Client: The target is a DUF596 domain-containing protein: MEIKTVCDAVSESACGLSIGAVWQHISVECAHIPDNDAFRVEVFFTLLERLMNEGKIRLASGGEYLGGTHGQQLQQLKDAWPRGNSEDEFDDLDDTGYWFLARSPAGIVWIMPDGREIWT

The starting nanobody is: QVQLQESGGGLVQPGGSLRLSCAASGFTFSGYELSWVRQAPGEGREWVSTITSYGDLTYYADSVKGRFTIARDNVKNTLYLLMDSLKSDDTAVYYCARRDIAGHHRTYWGQGTQVTVSS

Predicted complex (target, then binder):
Amino acid sequence: MEIKTVCDAVSESACGLSIGAVWQHISVECAHIPDNDAFRVEVFFTLLERLMNEGKIRLASGGEYLGGTHGQQLQQLKDAWPRGNSEDEFDDLDDTGYWFLARSPAGIVWIMPDGREIWT
Amino acid sequence: QVQLQESGGGLVQPGGSLRLSCAASGFTFSGYELSWVRQAPGEGREWVSTITSYGDLTYYADSVKGRFTIARDNVKNTLYLLMDSLKSDDTAVYYCARRDIAGHHRTYWGQGTQVTVSS
């Protein structure tokens, strides 16, 4: 399964939804791929970057848009991404990975074609 | 003010069924994905299920797949969790939740409803 195919599908199905829903929709699209953890992460950041570059989303926290370049904003998510020894409820990206994205340092603001914003 | 109020919990025997409800107010209900989360005694909170605002997409933790059904009624502003084939491991306080990370950095929770599956 190609990254572009998954990104195309999820950009449509998760439009207007939270950053955690984006992850879950990616997980559904990749369910048939064994050992898909790294692939899902690659799709996730590829999709977010694409949507940010196209002006379809922005990242925000606490009612304020994140500053910096898109790459700097995405690096904040990468730095917070669960990792390591499995003692933390956030170390596993399957069931608990959805909860990481619910507690992500930033959420998605969807920019609709009419200029309306959906803050998630 | 966002308000979520869970109900429908109780004591059931293993193999039994319950339907939980979550009454919502203070926000445009149909505009948000919603989740059920549970917390067993002495443990952290565990995500159970999520339903999308626009589609009929539903997501379940592996521990409840095939036994639980999430549903919503956007006319009555109510979220449901239909629980079948209950096990002792399902004993927990169940919360409905709405996430708001971009805005207020918070997940909104109700007070919870206790589900106890008798041993």
């Amino acid at each position: 399964m190609e990254i572009k195919t998954v990104c195309d599908a999820v950009s449509e199905s998760a439009c207007g939804l939270s950053i955690g829903a984006v992850w879950q929709h990616i997980s559904v699209e990749c369910a048939h791929i064994p050992d898909n953890d790294a692939f899902r992460v690659e799709v996730f950041f590829t999709l977010l970057e694409r949507l940010m570059n196209e002006g379809k989303i922005r990242l925000a926290s606490g009612g304020e848009y994140l500053g910096g370049t898109h790459g700097q904003q995405l690096q904040q998510l990468k730095d917070a991404w669960p990792r390591g020894n499995s003692e933390d409820e956030f170390d596993d990206l399957d069931d608990t990975g959805y909860w990481f994205l619910a507690r992500s340092p930033a959420g998605i603001v969807w920019i609709m074609p009419d200029g309306r914003e959906i803050w998630t | 003010q966002v308000q979520l109020q869970e109900s429908g919990g109780g004591l059931v025997q293993p193999g039994g069924s319950l339907r939980l409800s979550c009454a919502a107010s203070g926000f445009t209900f149909s505009g948000y994905e919603l989740s059920w989360v549970r917390q067993a005694p002495g443990e952290g909170r565990e995500w159970v299920s999520t339903i999308t605002s626009y589609g009929d997409l539903t997501y379940y933790a592996d521990s409840v797949k095939g036994r639980f059904t999430i549903a919503r009624d956007n006319v009555k502003n109510t979220l449901y969790l239909l629980m079948d084939s209950l096990k002792s491991d399902d004993t927990a306080v169940y919360y409905c939740a709405r996430r708001d990370i971009a805005g207020h950095h918070r997940t909104y929770w109700g007070q919870g409803t206790q589900v106890t599956v008798s041993s």

Consultant: All structures and binding changes here come from computational modelling, not from measurement.

Client: The first step is A102D in the binder's CDR3, numbering each chain sequentially. The alanine rests against target A60 and G107, with backbone hydrogen bonds to G62, G63 and T120. True or false: this swap strengthens predicted binding.

Consultant: False; predicted binding gets weaker. The variant has no reliable pose, but aspartate is probably too large or polar for this snug spot.

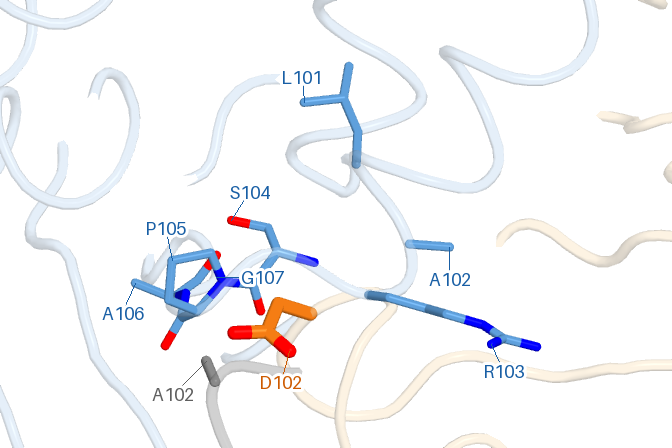
A102D overlaid on the earlier pose near target L101 to G107, with the old side chain gray, the new one orange and target residues blue. The close-ups each come from a single predicted structure, whose polar contacts are dashed; the text goes by what most predictions agree on, which may be fewer bonds.

Client: Binder D100, also in CDR3, only grazes target T120. True or false: D100H changes modelled binding very little.

Consultant: False; it deteriorates in the model. Histidine's placement is uncertain, though its bulky ring may disturb the loop.

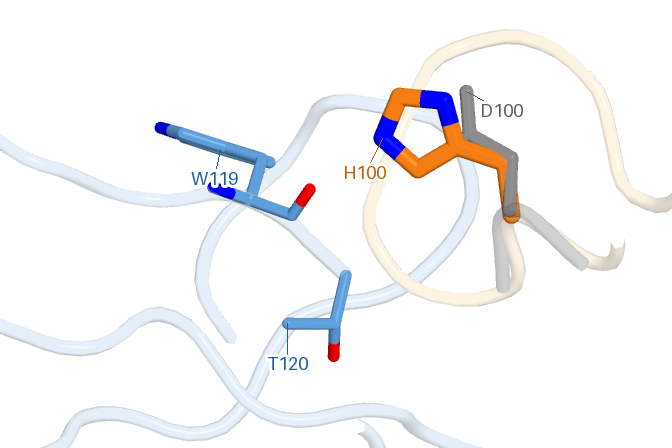
D100H beside target W119 and T120.

Client: Neighbouring I101 lies against target A106 and G107, and its backbone pairs with that of T120. How does I101G rank against the current lead?

Consultant: The lead is predicted to bind more strongly. No dependable pose emerges; glycine removes the side chain and probably loosens the loop.

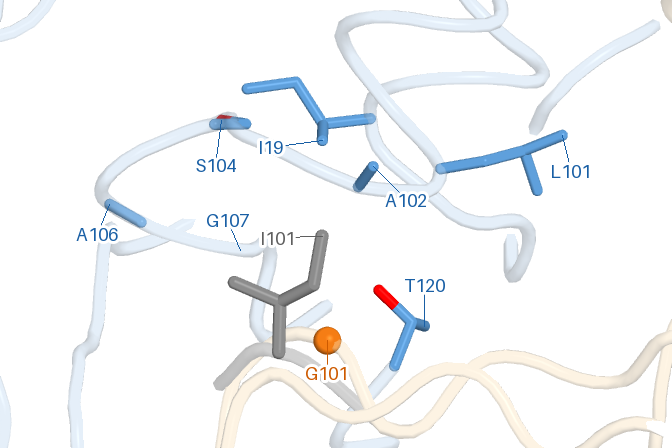
I101G with target A106, G107 and T120.

Client: I101W replaces that same isoleucine. Tag it: better, worse or tie?

Consultant: Worse, by prediction. The pose is again unclear, but a broad, rigid ring may not fit where isoleucine does.

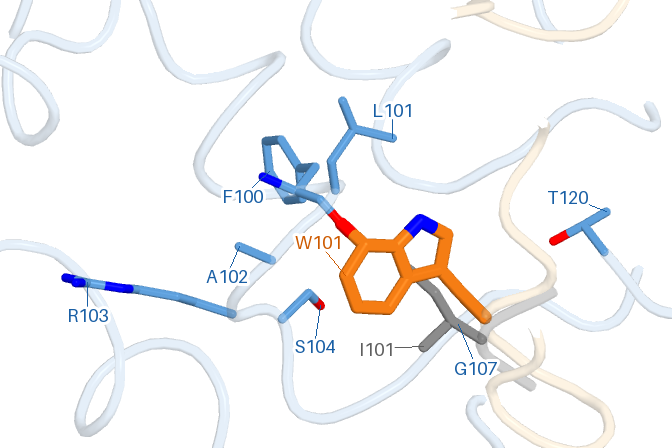
I101W with target F100 to S104, G107 and T120.

Client: Back at the aspartate grazing target T120, is D100S an improvement?

Consultant: No, predicted binding is on par. Serine hydrogen-bonds to the backbone of target T120 without evident benefit. Compactness seems to matter more than charge here. The starting design remains the current lead.

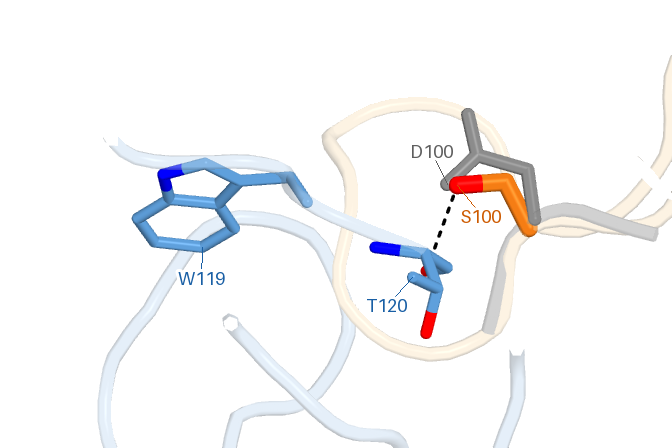
D100S beside target W119 and T120.

Client: A102S adds a hydroxyl to the binder alanine that meets target A60 and G107. True or false: it strengthens binding.

Consultant: False; computed binding weakens, and the pose is unresolved. As with aspartate, the likely cost is crowding a polar group into a tight space.

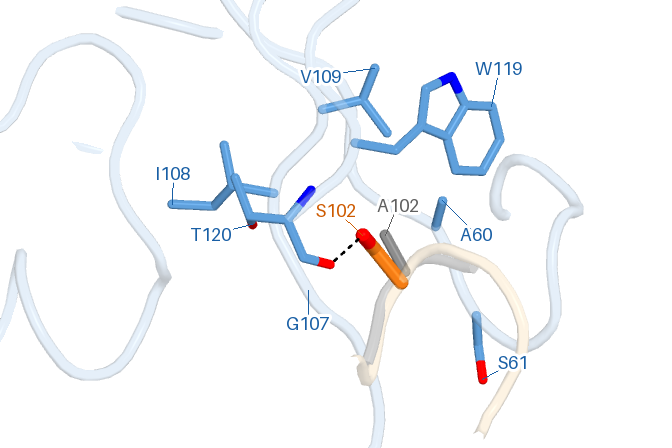
A102S among target A60, S61, G107 and W119.

Client: In CDR2, binder L57 makes no consistent contact. True or false: L57Y changes binding very little.

Consultant: False; predicted binding improves. Tyrosine lies against target L17 and H25 and hydrogen-bonds to the backbone of S13, so its longer reach and hydroxyl probably add an anchor. The binder also resettles: its Y59 meets target A21, its A102 meets target W119, and its R99 bonds to the backbone of target A102. L57Y joins the current lead.

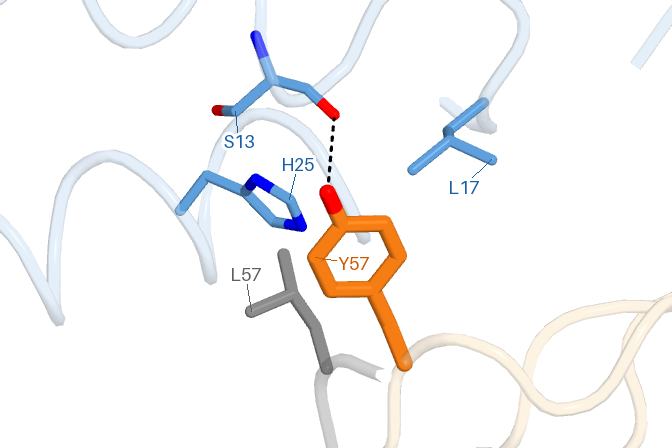
L57Y with target S13, L17 and H25.

Client: Binder H105, in CDR3, hydrogen-bonds to target S61 and leans on P105. Which binds more strongly, H105D or the current lead?

Consultant: The variant appears stronger in the model, so the swap is kept. Aspartate gives up both contacts and merely brushes target G62, which leaves the gain unexplained.

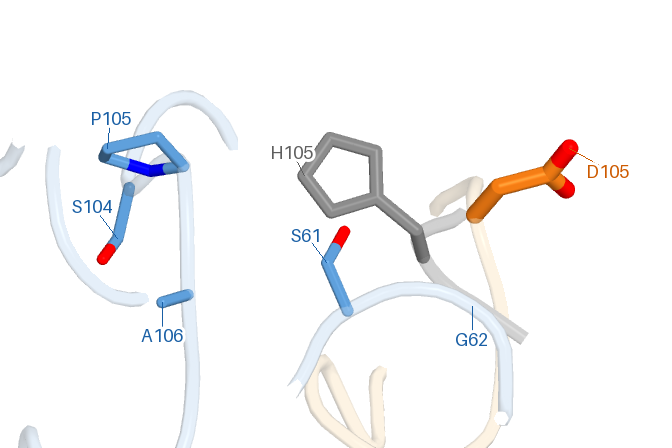
H105D near target S61, G62 and P105.

Client: In CDR3, binder R99 now touches target L101 and hydrogen-bonds to the backbone of S104. Is R99W better, worse or a tie?

Consultant: Worse, by a large predicted margin. Tryptophan still reaches target L101, but the binder moves. Its G103 gains a backbone bond to target G62, while its S35, R45 and W47 lose contact with target L101, Y98 and G97, respectively. The bulky ring may pry that patch apart.

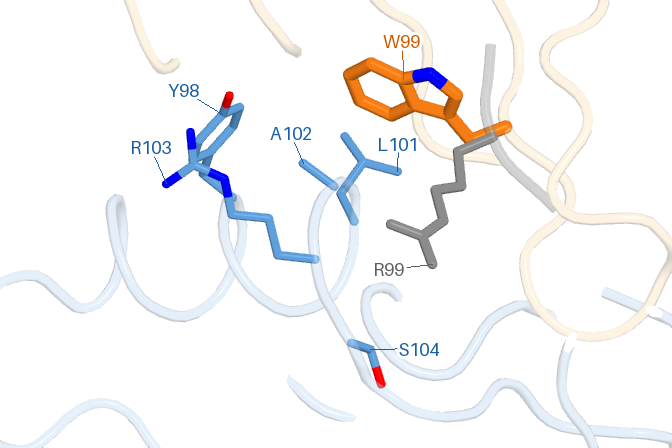
R99W with target Y98, L101 and S104.

Client: Binder I101 still meets target A106 and G107, with backbone bonds to G62 and T120. Is I101K an improvement?

Consultant: Yes, a predicted improvement, and it is carried forward. Lysine lies along target W119 and T120, although binder A102 loses its backbone bond to target G63. A slender, flexible chain can plausibly follow that surface in a way glycine, isoleucine and tryptophan cannot.

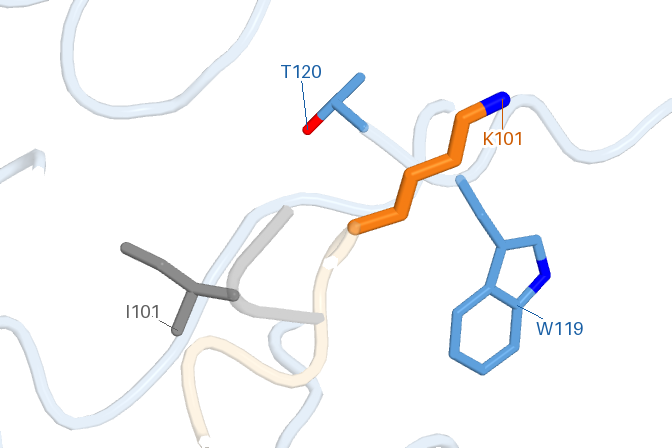
I101K beside target W119 and T120, with the old binder overlaid on the new pose.

Client: Binder H104, in CDR3, has no lasting target contact. True or false: H104L strengthens binding.

Consultant: False; modelled binding gets weaker. Leucine only skims target G62 and G63, perhaps leaving a greasy side chain exposed.

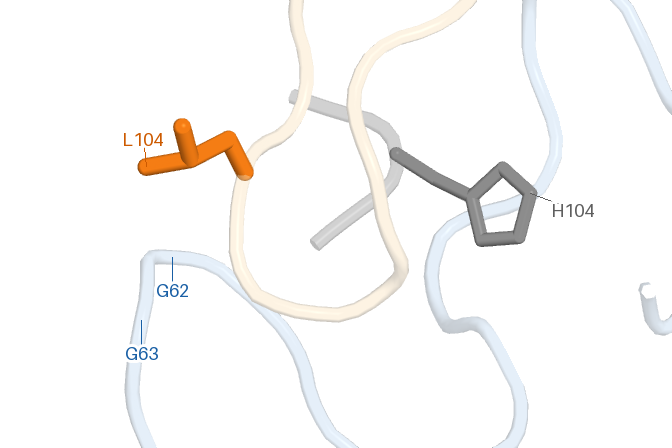
H104L near target G62 and G63, with the old binder overlaid on the new pose.

Client: True or false: H104I, replacing the same unengaged histidine, changes binding very little.

Consultant: False; predicted binding deteriorates. Isoleucine contacts target R103, S104 and P105, while binder R99 loses its bond to the backbone of target L101. Both aliphatic swaps fare worse, so the loop may prefer a polar residue here.

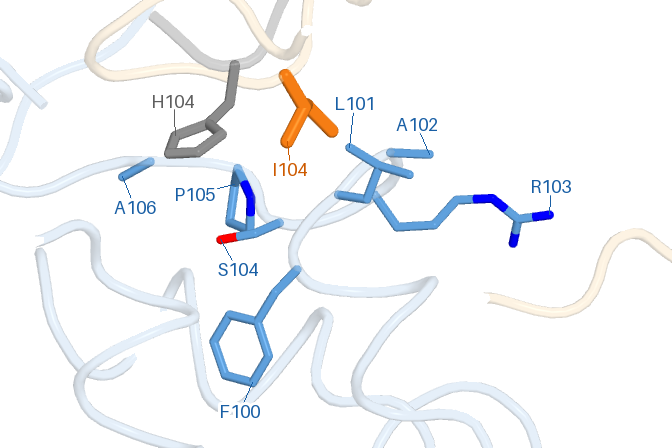
H104I with target R103, S104 and P105.

Client: Binder R99 now hydrogen-bonds to the backbones of target F100, L101 and S104, and rests on L101 and A102. How does R99H rank against the current lead?

Consultant: The lead is predicted to bind far more strongly. Histidine keeps only the contact with target L101, which binder S35 loses. Gains elsewhere, from binder E33 to target S18 and binder A102 to target A60 and G62, don't compensate. Like tryptophan, histidine probably cannot reproduce arginine's reach and positively charged tip among the backbone carbonyls.

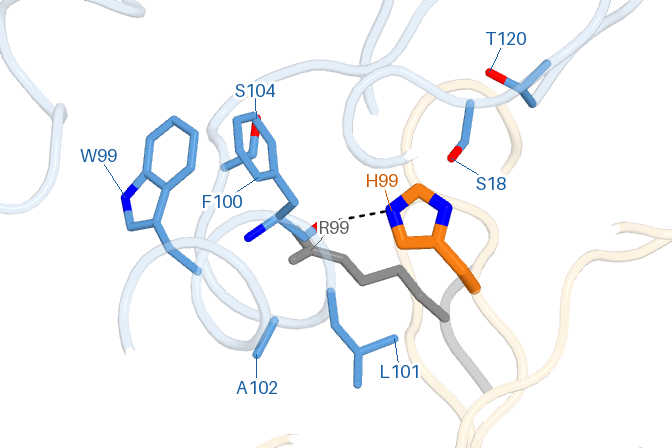
R99H with target F100, L101, A102 and S104.

Client: D105R reverses the charge of the binder aspartate brushing target G62. Better, worse or tie?

Consultant: A predicted tie, so D105 stays. Arginine just grazes target P105, and charge seems unimportant here. Binder R99 also loses its three hydrogen bonds to the target backbone, which suggests those bonds alone don't account for its value.

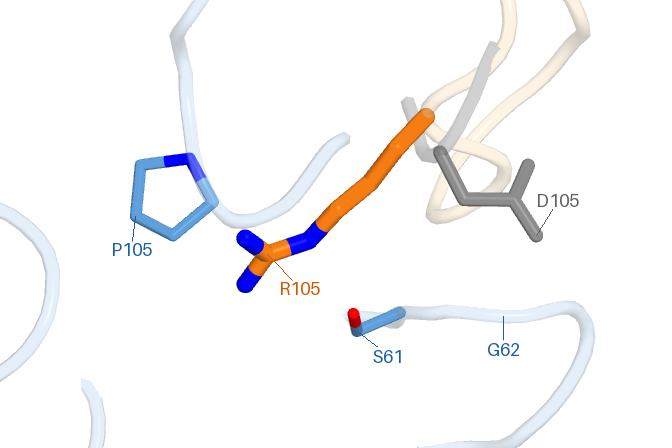
D105R near target S61, G62 and P105.

Client: Binder Y59, in CDR2, sits against helical target residues A21, Q24 and H25, and hydrogen-bonds to H25. Is Y59E an improvement?

Consultant: No, it's a large predicted setback. The pose changes, leaving glutamate faintly touching target L93. Binder S35 parts from target L101, and binder W47 from target G97 and Y98. The aromatic ring probably helps orient the whole nanobody.

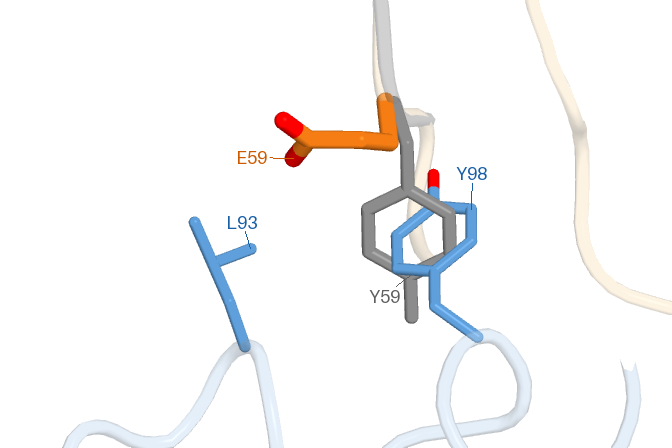
Y59E with target L93 and Y98, with the old binder overlaid on the new pose.

Client: Y59H puts a smaller ring in place of that tyrosine on the target helix. True or false: it strengthens binding.

Consultant: False; computed binding is far weaker. With no trustworthy pose the reason is tentative, but a ring alone seems insufficient. Tyrosine's size, hydroxyl or both may be needed.

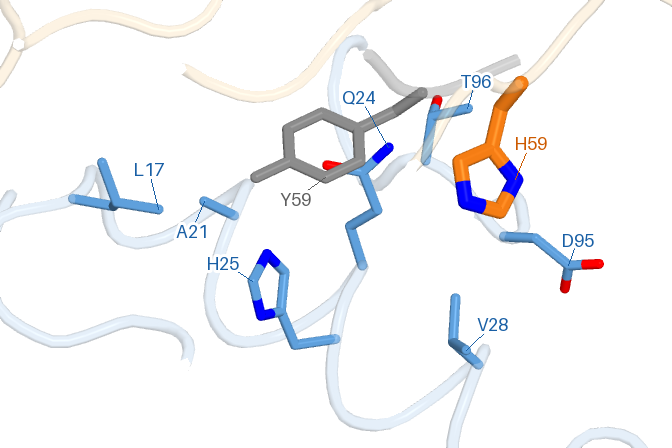
Y59H with target A21, Q24 and H25.

Client: Which design comes out best overall?

Consultant: The one carrying L57Y, H105D and I101K, which has a confidently modelled interface and is predicted to bind far better than the start: QVQLQESGGGLVQPGGSLRLSCAASGFTFSGYELSWVRQAPGEGREWVSTITSYGDYTYYADSVKGRFTIARDNVKNTLYLLMDSLKSDDTAVYYCARRDKAGHDRTYWGQGTQVTVSS

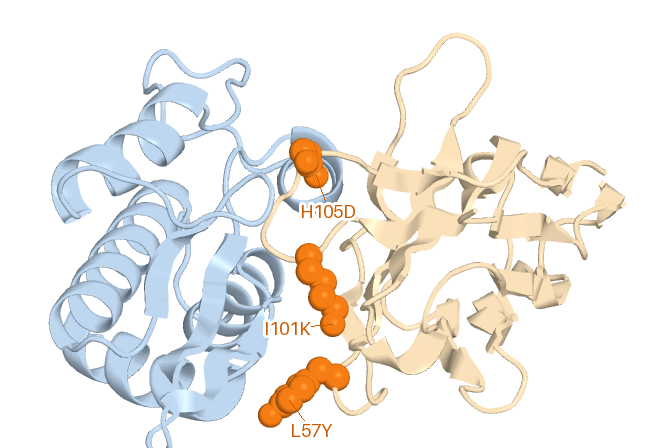
The final complex, with the target pale blue, the binder pale orange and the side chains changed by L57Y, I101K and H105D as orange spheres.

Client: So what does this target want from a binder?

Consultant: The predictions favor tyrosines at binder 57 and 59, offering broad rings and hydrogen bonds to the target surface from S13 to H25. In CDR3 they favor arginine at 99, reaching the target backbone around L101, and lysine at 101, lying along target W119 and T120. Alanine suits binder 102, where it and G103 pair backbones with target S61 and G62. Binder S35, R45, W47 and W109 cover the target patch of G97, Y98 and L101, though no swap tests them directly.

There is some latitude at binder 100, which takes aspartate or serine, and at 105, which takes aspartate or arginine. The predictions disfavor histidine at 100, glycine or tryptophan at 101, polar replacements at 102 and branched hydrophobic ones at 104. Above all, they favor keeping binder Y59 and R99.